# Nanobody mutations at the interface with a DUF2188 protein

The target was a DUF2188 domain-containing protein from Bacteroidota.

Target sequence: MSLDNYDMYKDGDNWAIKKRGNDKNTKVFKDLNKTEATQQAAALLKEKGNASLKIRKENGQIQEERTYPRSADPKNSPG

Starting nanobody, numbered sequentially along the chain: QVQLVETGGGLVQPGGSLRLSCAASGFTFSETAMGWARQVPGKGLEWVSYIISPTTKFYQDSVKGRFTISRDNAKSTVYLQMNSLKPEDTAVYYCATEGYTSTGDNGFVSWGQGTQVTVSS

Predicted starting complex, target first:
């Protein structure tokens, strides 16, 4: 089963998600903190389905990974 | 079959510059996040920089403004331009790939052999 791979990262003053292989952000979450941006990213990816998200710290290191739908997530992570 | 080969290390004076290269093969390079880490003598391995795409890059605080990571997807090569080098930058520098699986690791899953950078008078 092939997943679309996304990263969530701090882009300037905003959190954003970008699909691997793309040059442009899929979504920029203006005026949201990380928790709020993560919730909105999760909603987007649940709707798309079949996606993986690497959630990064502000310094770029991976903090957490989630898979959507969550039933396919091997770690059963919140979100 | 992942292979990563670092080059460009050497001896340089403080304030000098070096450019490291990492030739990669055995995977879909353009979709793989790449990074550099370094093994400082007497200390553990520490990350230096990540590059996810040509425009999405990250640096540890101690190298910001001095080091620049870049990639050439057509050549499957990642670079680290190191300027204003200091003795504390002395280390073995490793190129690494980032994994996408939920393994609990800090993200680096394959490593090269390393290249020595020595900054000394």

The structures and binding effects described here may be plausible, but all were predicted, not measured.

## CDR2 and the base of CDR3

The first design combined T56Y and E98Y, and it ranked far worse than the starting nanobody, which remained the template. In CDR2, T56 had rested against target Y9 and hydrogen-bonded to target K18. In CDR3, E98 had formed salt bridges with target R20 and R56 and touched I62, although it also lay near the target's acidic D7. The mutant could not be placed reliably on the target. Lost charge pairing and added bulk were both plausible causes.

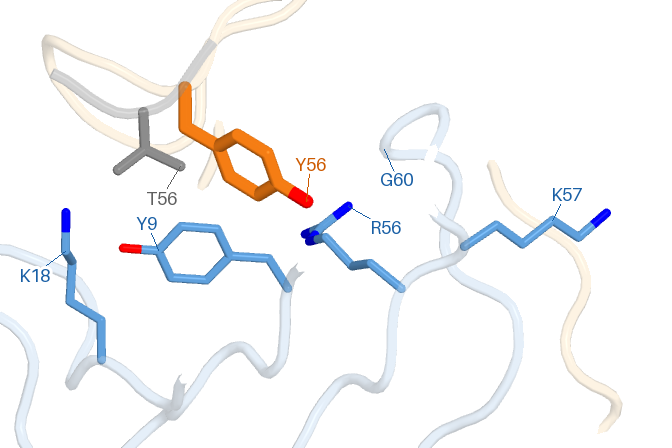
T56Y is shown among target Y9, K18 and R56, with the old side chain in gray, the new one in orange and target residues in blue. In every panel, a dashed line is a polar contact in that particular model; the text goes by what most predictions agree on, which may be fewer bonds.

Next came E98W with G99Y, and the predicted effect was strongly negative. Tryptophan removed the carboxylate facing the target's arginines, while tyrosine added a ring where glycine had only grazed target K54 and I62. No dependable binding mode emerged, so crowding at the base of CDR3 could only be suspected.

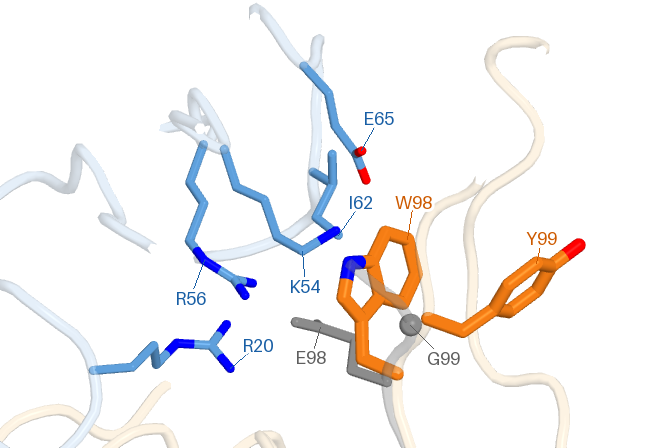
E98W and G99Y are overlaid on the earlier design's pose, near target R20, K54, R56 and I62.

Y50R together with Y100I was expected to help. In CDR2, R50 kept the tyrosine's packing against target G60 and Q61 and added a hydrogen bond to the backbone of target N59. Arginine can lie along a loop while its tip donates to a carbonyl, which may have suited this spot. In CDR3, I100 gave up the tyrosine's packing on target K54 and only brushed K54 and E65. Binder F58 also gained contact with target E58. Both mutations entered the template, with their separate contributions unknown.

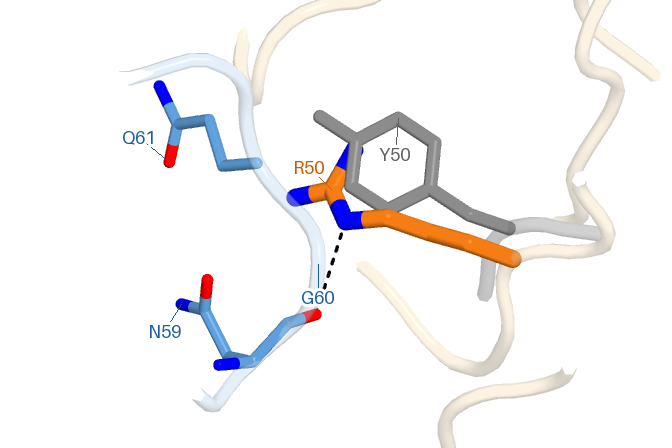
Y50R is shown beside target N59, G60 and Q61.

With T56S and F58M, both in CDR2, the design ranked far below the new template. T56 had engaged target Y9 and K18, and F58 had lain across target Y9, E58, N59 and G60. Serine keeps a hydroxyl but lacks threonine's methyl, and methionine trades a flat ring for a flexible chain. The modelled complex was too uncertain to read, but the result suggested that shape mattered around target Y9.

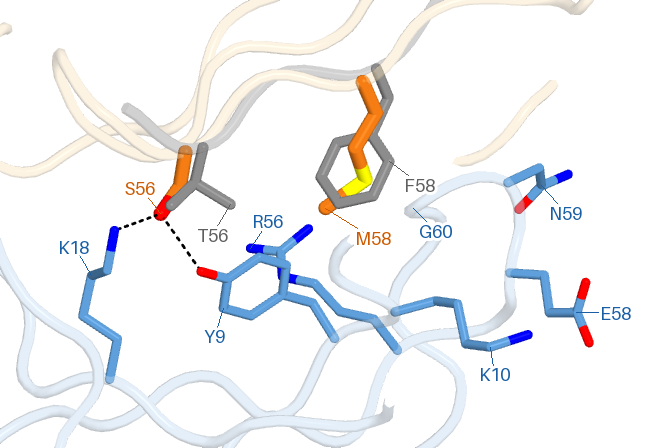
F58M and T56S are shown with target Y9, K18, E58, N59 and G60.

Pairing E98W with I100H was expected to hurt badly. In the template, E98 formed a salt bridge with target R56 and sat against I62, whereas I100 hardly reached the target. The mutant had no trustworthy placement. Every aromatic replacement of E98 had now coincided with a large drop, pointing to a need for the glutamate, although it had never been changed alone.

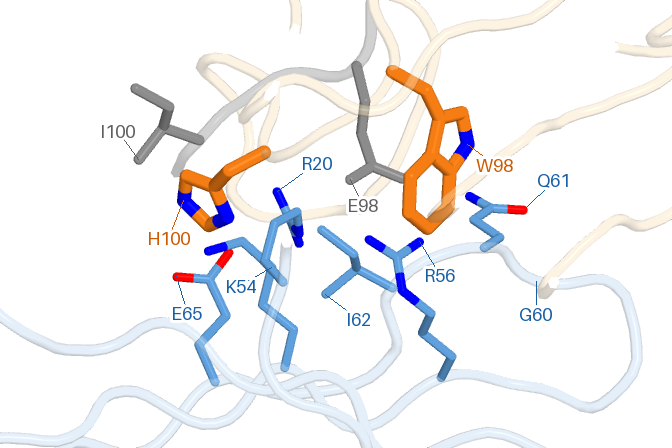
E98W and I100H are superimposed on the earlier design's pose, with target R20, K54, R56, I62 and E65.

## CDR1, CDR3 and the surface around target R20

The predicted effect of E31Q plus N106F was positive. In CDR1, Q31 kept its backbone hydrogen bond to target R20, and now also packed against that arginine and bonded to its backbone. An amide can donate a hydrogen bond where a carboxylate cannot. In CDR3, N106 had merely skimmed target Q61, while F106 settled against target I62 and E65, plausibly covering their nonpolar atoms. Either change could have supplied the gain, and both were carried forward.

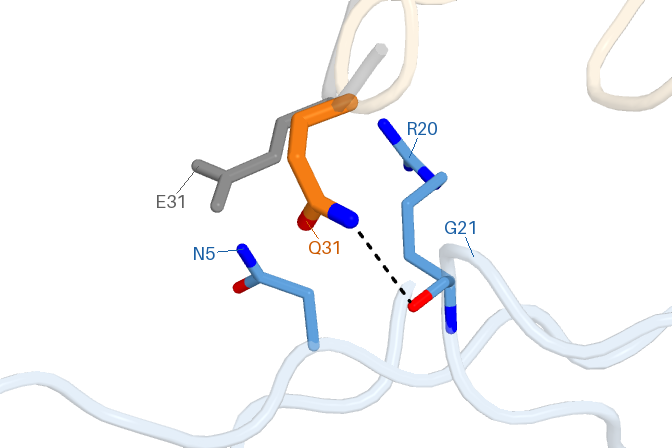
E31Q is shown next to target N5, R20 and G21.

A design carrying I52Y and S53E in CDR2 ranked far worse. I52 had packed against target R20 and R56, and S53 had made only glancing contact with target K18. Glutamate near a lysine might have looked attractive, but no credible complex was predicted. The tyrosine may have been too large, or the acid poorly placed near the target's backbone carbonyls.

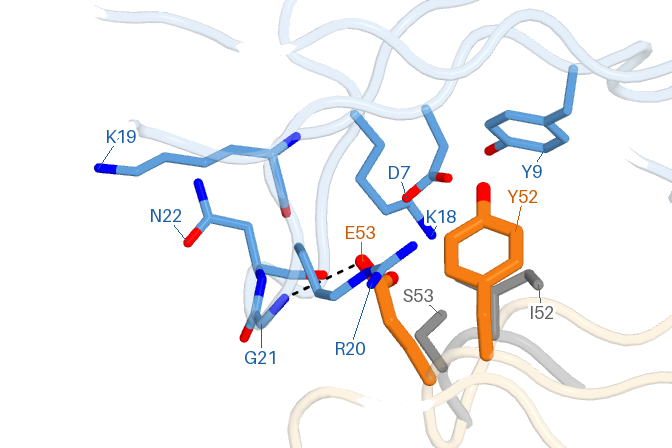
I52Y and S53E are shown with target D7, K18, K19, R20 and N22.

## Around target K18, D23 and N59 to E65

R50K with T56L was expected to hurt. K50 lost the arginine's contacts with target N59, G60 and Q61, and its positive charge ended up near target R56. L56 still leaned on target Y9 but had no hydroxyl to offer K18. Binder F58 shifted its packing from target Y9 to R56. A new hydrogen bond from binder Q31 to target N5 apparently did not compensate, and the template stayed unchanged.

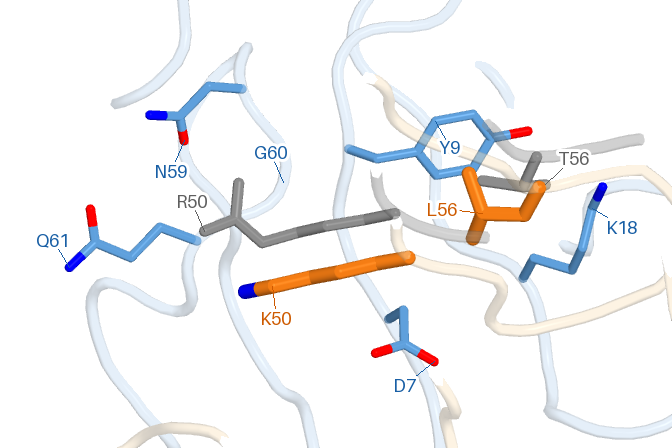
R50K and T56L are shown with target Y9, K18, N59, G60 and Q61.

For T55N and F106Y, the predicted effect was about neutral. In CDR2, N55 lost the threonine's hydrogen bond to target K18 and only just reached K18 and D23. Y106 stayed against target I62 and hydrogen-bonded to E65. A loss and a gain may have cancelled, or neither may have mattered much. Neither mutation was kept.

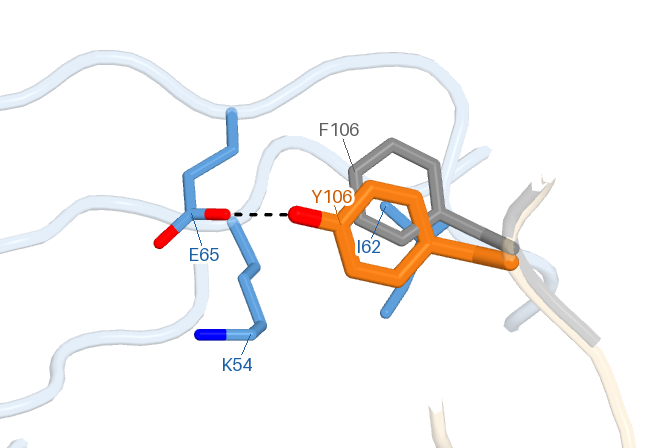
F106Y is shown near target K54, I62 and E65.

The design with S53N and T55S ranked better. Where S53 had scarcely met target K18, N53 packed against it and hydrogen-bonded to the backbone of target K19 and N22. S55 preserved the bond to K18 and engaged target D23 through both its side chain and its backbone. Binder Q31 also bonded to target N5, and I52 gained contact with target D7. Compact polar residues seemed well matched to the exposed backbone of this target loop, and the pair joined the template.

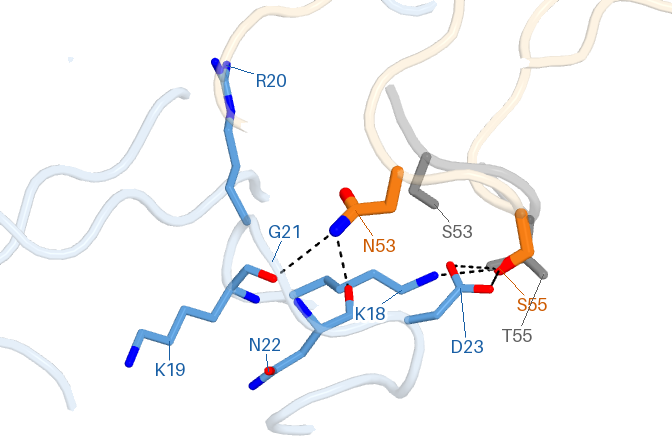
S53N and T55S are shown along the target stretch from K18 to D23.

I52V and I100K left the ranking essentially unchanged. The shorter V52 held on to target R20 but no longer reached D7 or R56. Meanwhile, binder F58 picked up packing on target R56, and Q31 engaged target R20 more closely, perhaps making up the difference. I100 had no persistent target contact in this template, and K100 only grazed target E65, without forming a salt bridge. The template was retained.

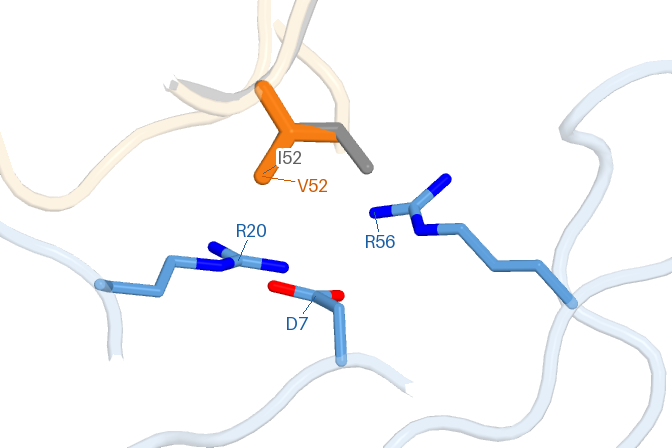
I52V is shown with target D7, R20 and R56.

Combining S55F with F106G had a negative predicted effect. F55 lay against target D23 but lost the serine's hydrogen bonds to K18 and D23, and nearby binder N53 lost its bonds to the backbone of target K19 and N22. G106 exchanged ring packing on target I62 and E65 for backbone hydrogen bonds with Q61 and I62, while binder I100 came into contact with I62. Those gains apparently did not repay the missing ring and the disrupted CDR2 network.

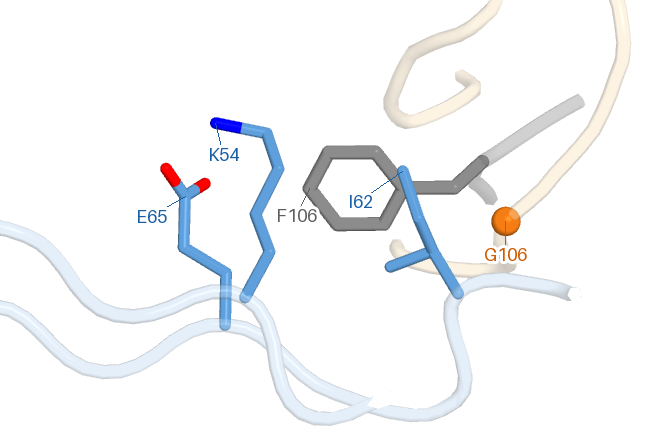
F106G is shown beside target K54, I62 and E65.

I52E with N53F was expected to hurt severely. The first put a carboxylate where isoleucine had packed against target R20 and R56, but also against the acidic D7. The second removed the amide that had bonded to the backbone of target K19 and N22. With no reliable placement of the mutant, repulsion from D7 and lost hydrogen bonding remained inferences.

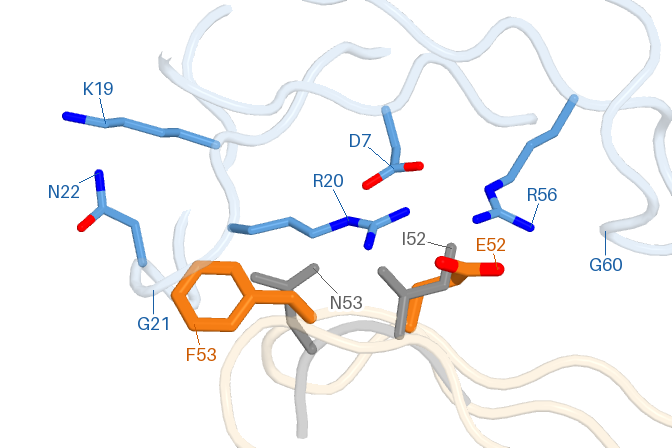
N53F and I52E are laid over the earlier design's pose, near target D7, K19, R20, N22 and R56.

P54K and F106T together ranked worse than the template. In CDR2, P54 had rested on target D23, which the lysine only brushed. T106 made no lasting contact in place of the ring's packing on target I62 and E65. Binder I52 also lost contact with target R20, and N53 lost its bond to the backbone of target K19. Proline may therefore have helped hold CDR2 in shape, though the missing ring could equally have explained the drop.

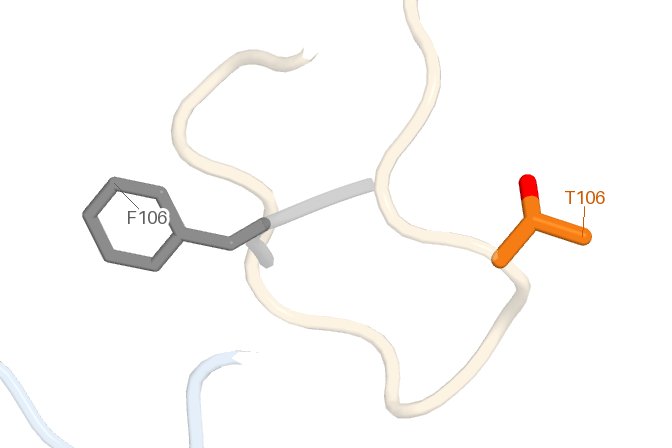
F106T is shown with the old binder overlaid on the new pose and no target residue close enough to draw.

## The target loop from E58 to I62

The predicted effect of S55T with F58E was strongly negative. S55 had hydrogen-bonded to target K18 and D23, and F58 had covered target Y9, N59 and G60. The mutant gave no convincing complex. Earlier templates had accommodated T55, so suspicion fell mainly on F58E, which replaced an aromatic surface with a negative charge near the target's own E58.

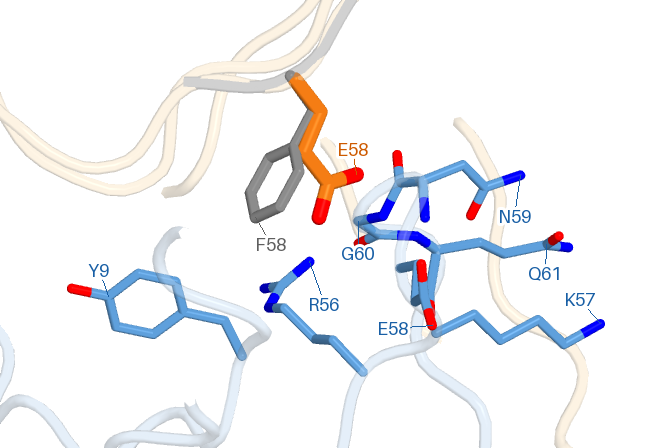
Binder F58E is overlaid on the earlier design's pose, among target Y9, E58, N59 and G60.

R50H paired with F106Y was expected to hurt. H50 still packed on target G60 and Q61, but its hydrogen bond went to the backbone of G60 instead of N59, and binder framework residue W47 lost its contact with N59. Y106 kept the packing on target I62 and E65 and bonded to the E65 backbone. Since F106Y had appeared in a neutral design, the shorter reach of histidine was the likelier cause, though this was not isolated.

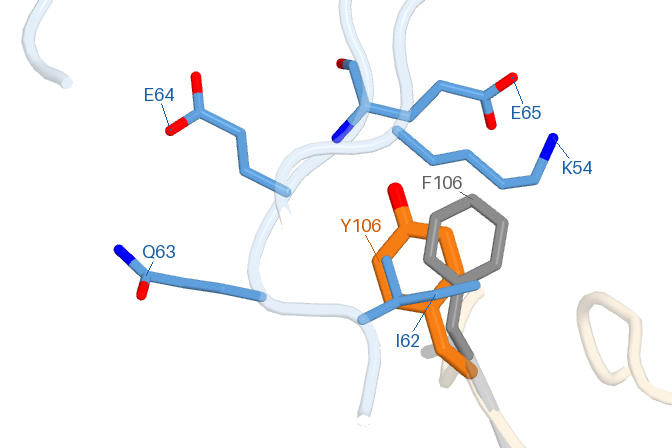
F106Y is shown with target K54 and the stretch from I62 to E65.

## The whole interface

The best design overall carried E31Q, Y50R, S53N, T55S, Y100I and N106F. It ranked far better than the starting nanobody, and its interface was predicted with confidence.

Final sequence: QVQLVETGGGLVQPGGSLRLSCAASGFTFSQTAMGWARQVPGKGLEWVSRIINPSTKFYQDSVKGRFTISRDNAKSTVYLQMNSLKPEDTAVYYCATEGITSTGDFGFVSWGQGTQVTVSS

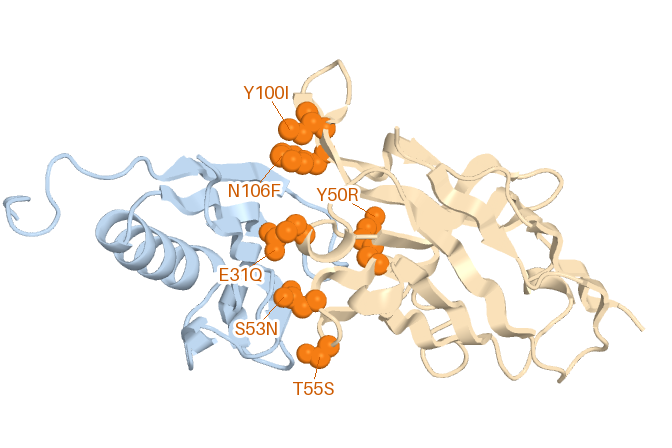
The final complex is shown with the target in pale blue, the binder in pale orange and side chains that differ from the start as orange spheres.

Because mutations came in pairs, the preferences at individual positions were inferred. The predictions favored an interface carried largely by CDR2. Against the target loop from N59 to Q61, they preferred arginine at binder position 50 and phenylalanine at 58, with W47 alongside. Against the target stretch from K18 to D23, they preferred compact hydrogen-bonding residues, N53 and S55, on either side of P54. Binder T56 linked target Y9 and K18, and a branched aliphatic residue at 52 suited the surface by target R20.

Outside CDR2, the predictions favored glutamate at 98 to pair with target R20 and R56, an aromatic ring at 106 over target I62, and glutamine at 31 beside target N5 and R20. Binder position 100 contributed little direct contact.

The changes to avoid, by these predictions, were aromatic residues at binder positions 52, 53, 55, 56 and 98, acids at 52, 53 and 58, and removal of the ring at 106. Even conservative-looking swaps such as R50K and T56S appeared only in designs that ranked worse.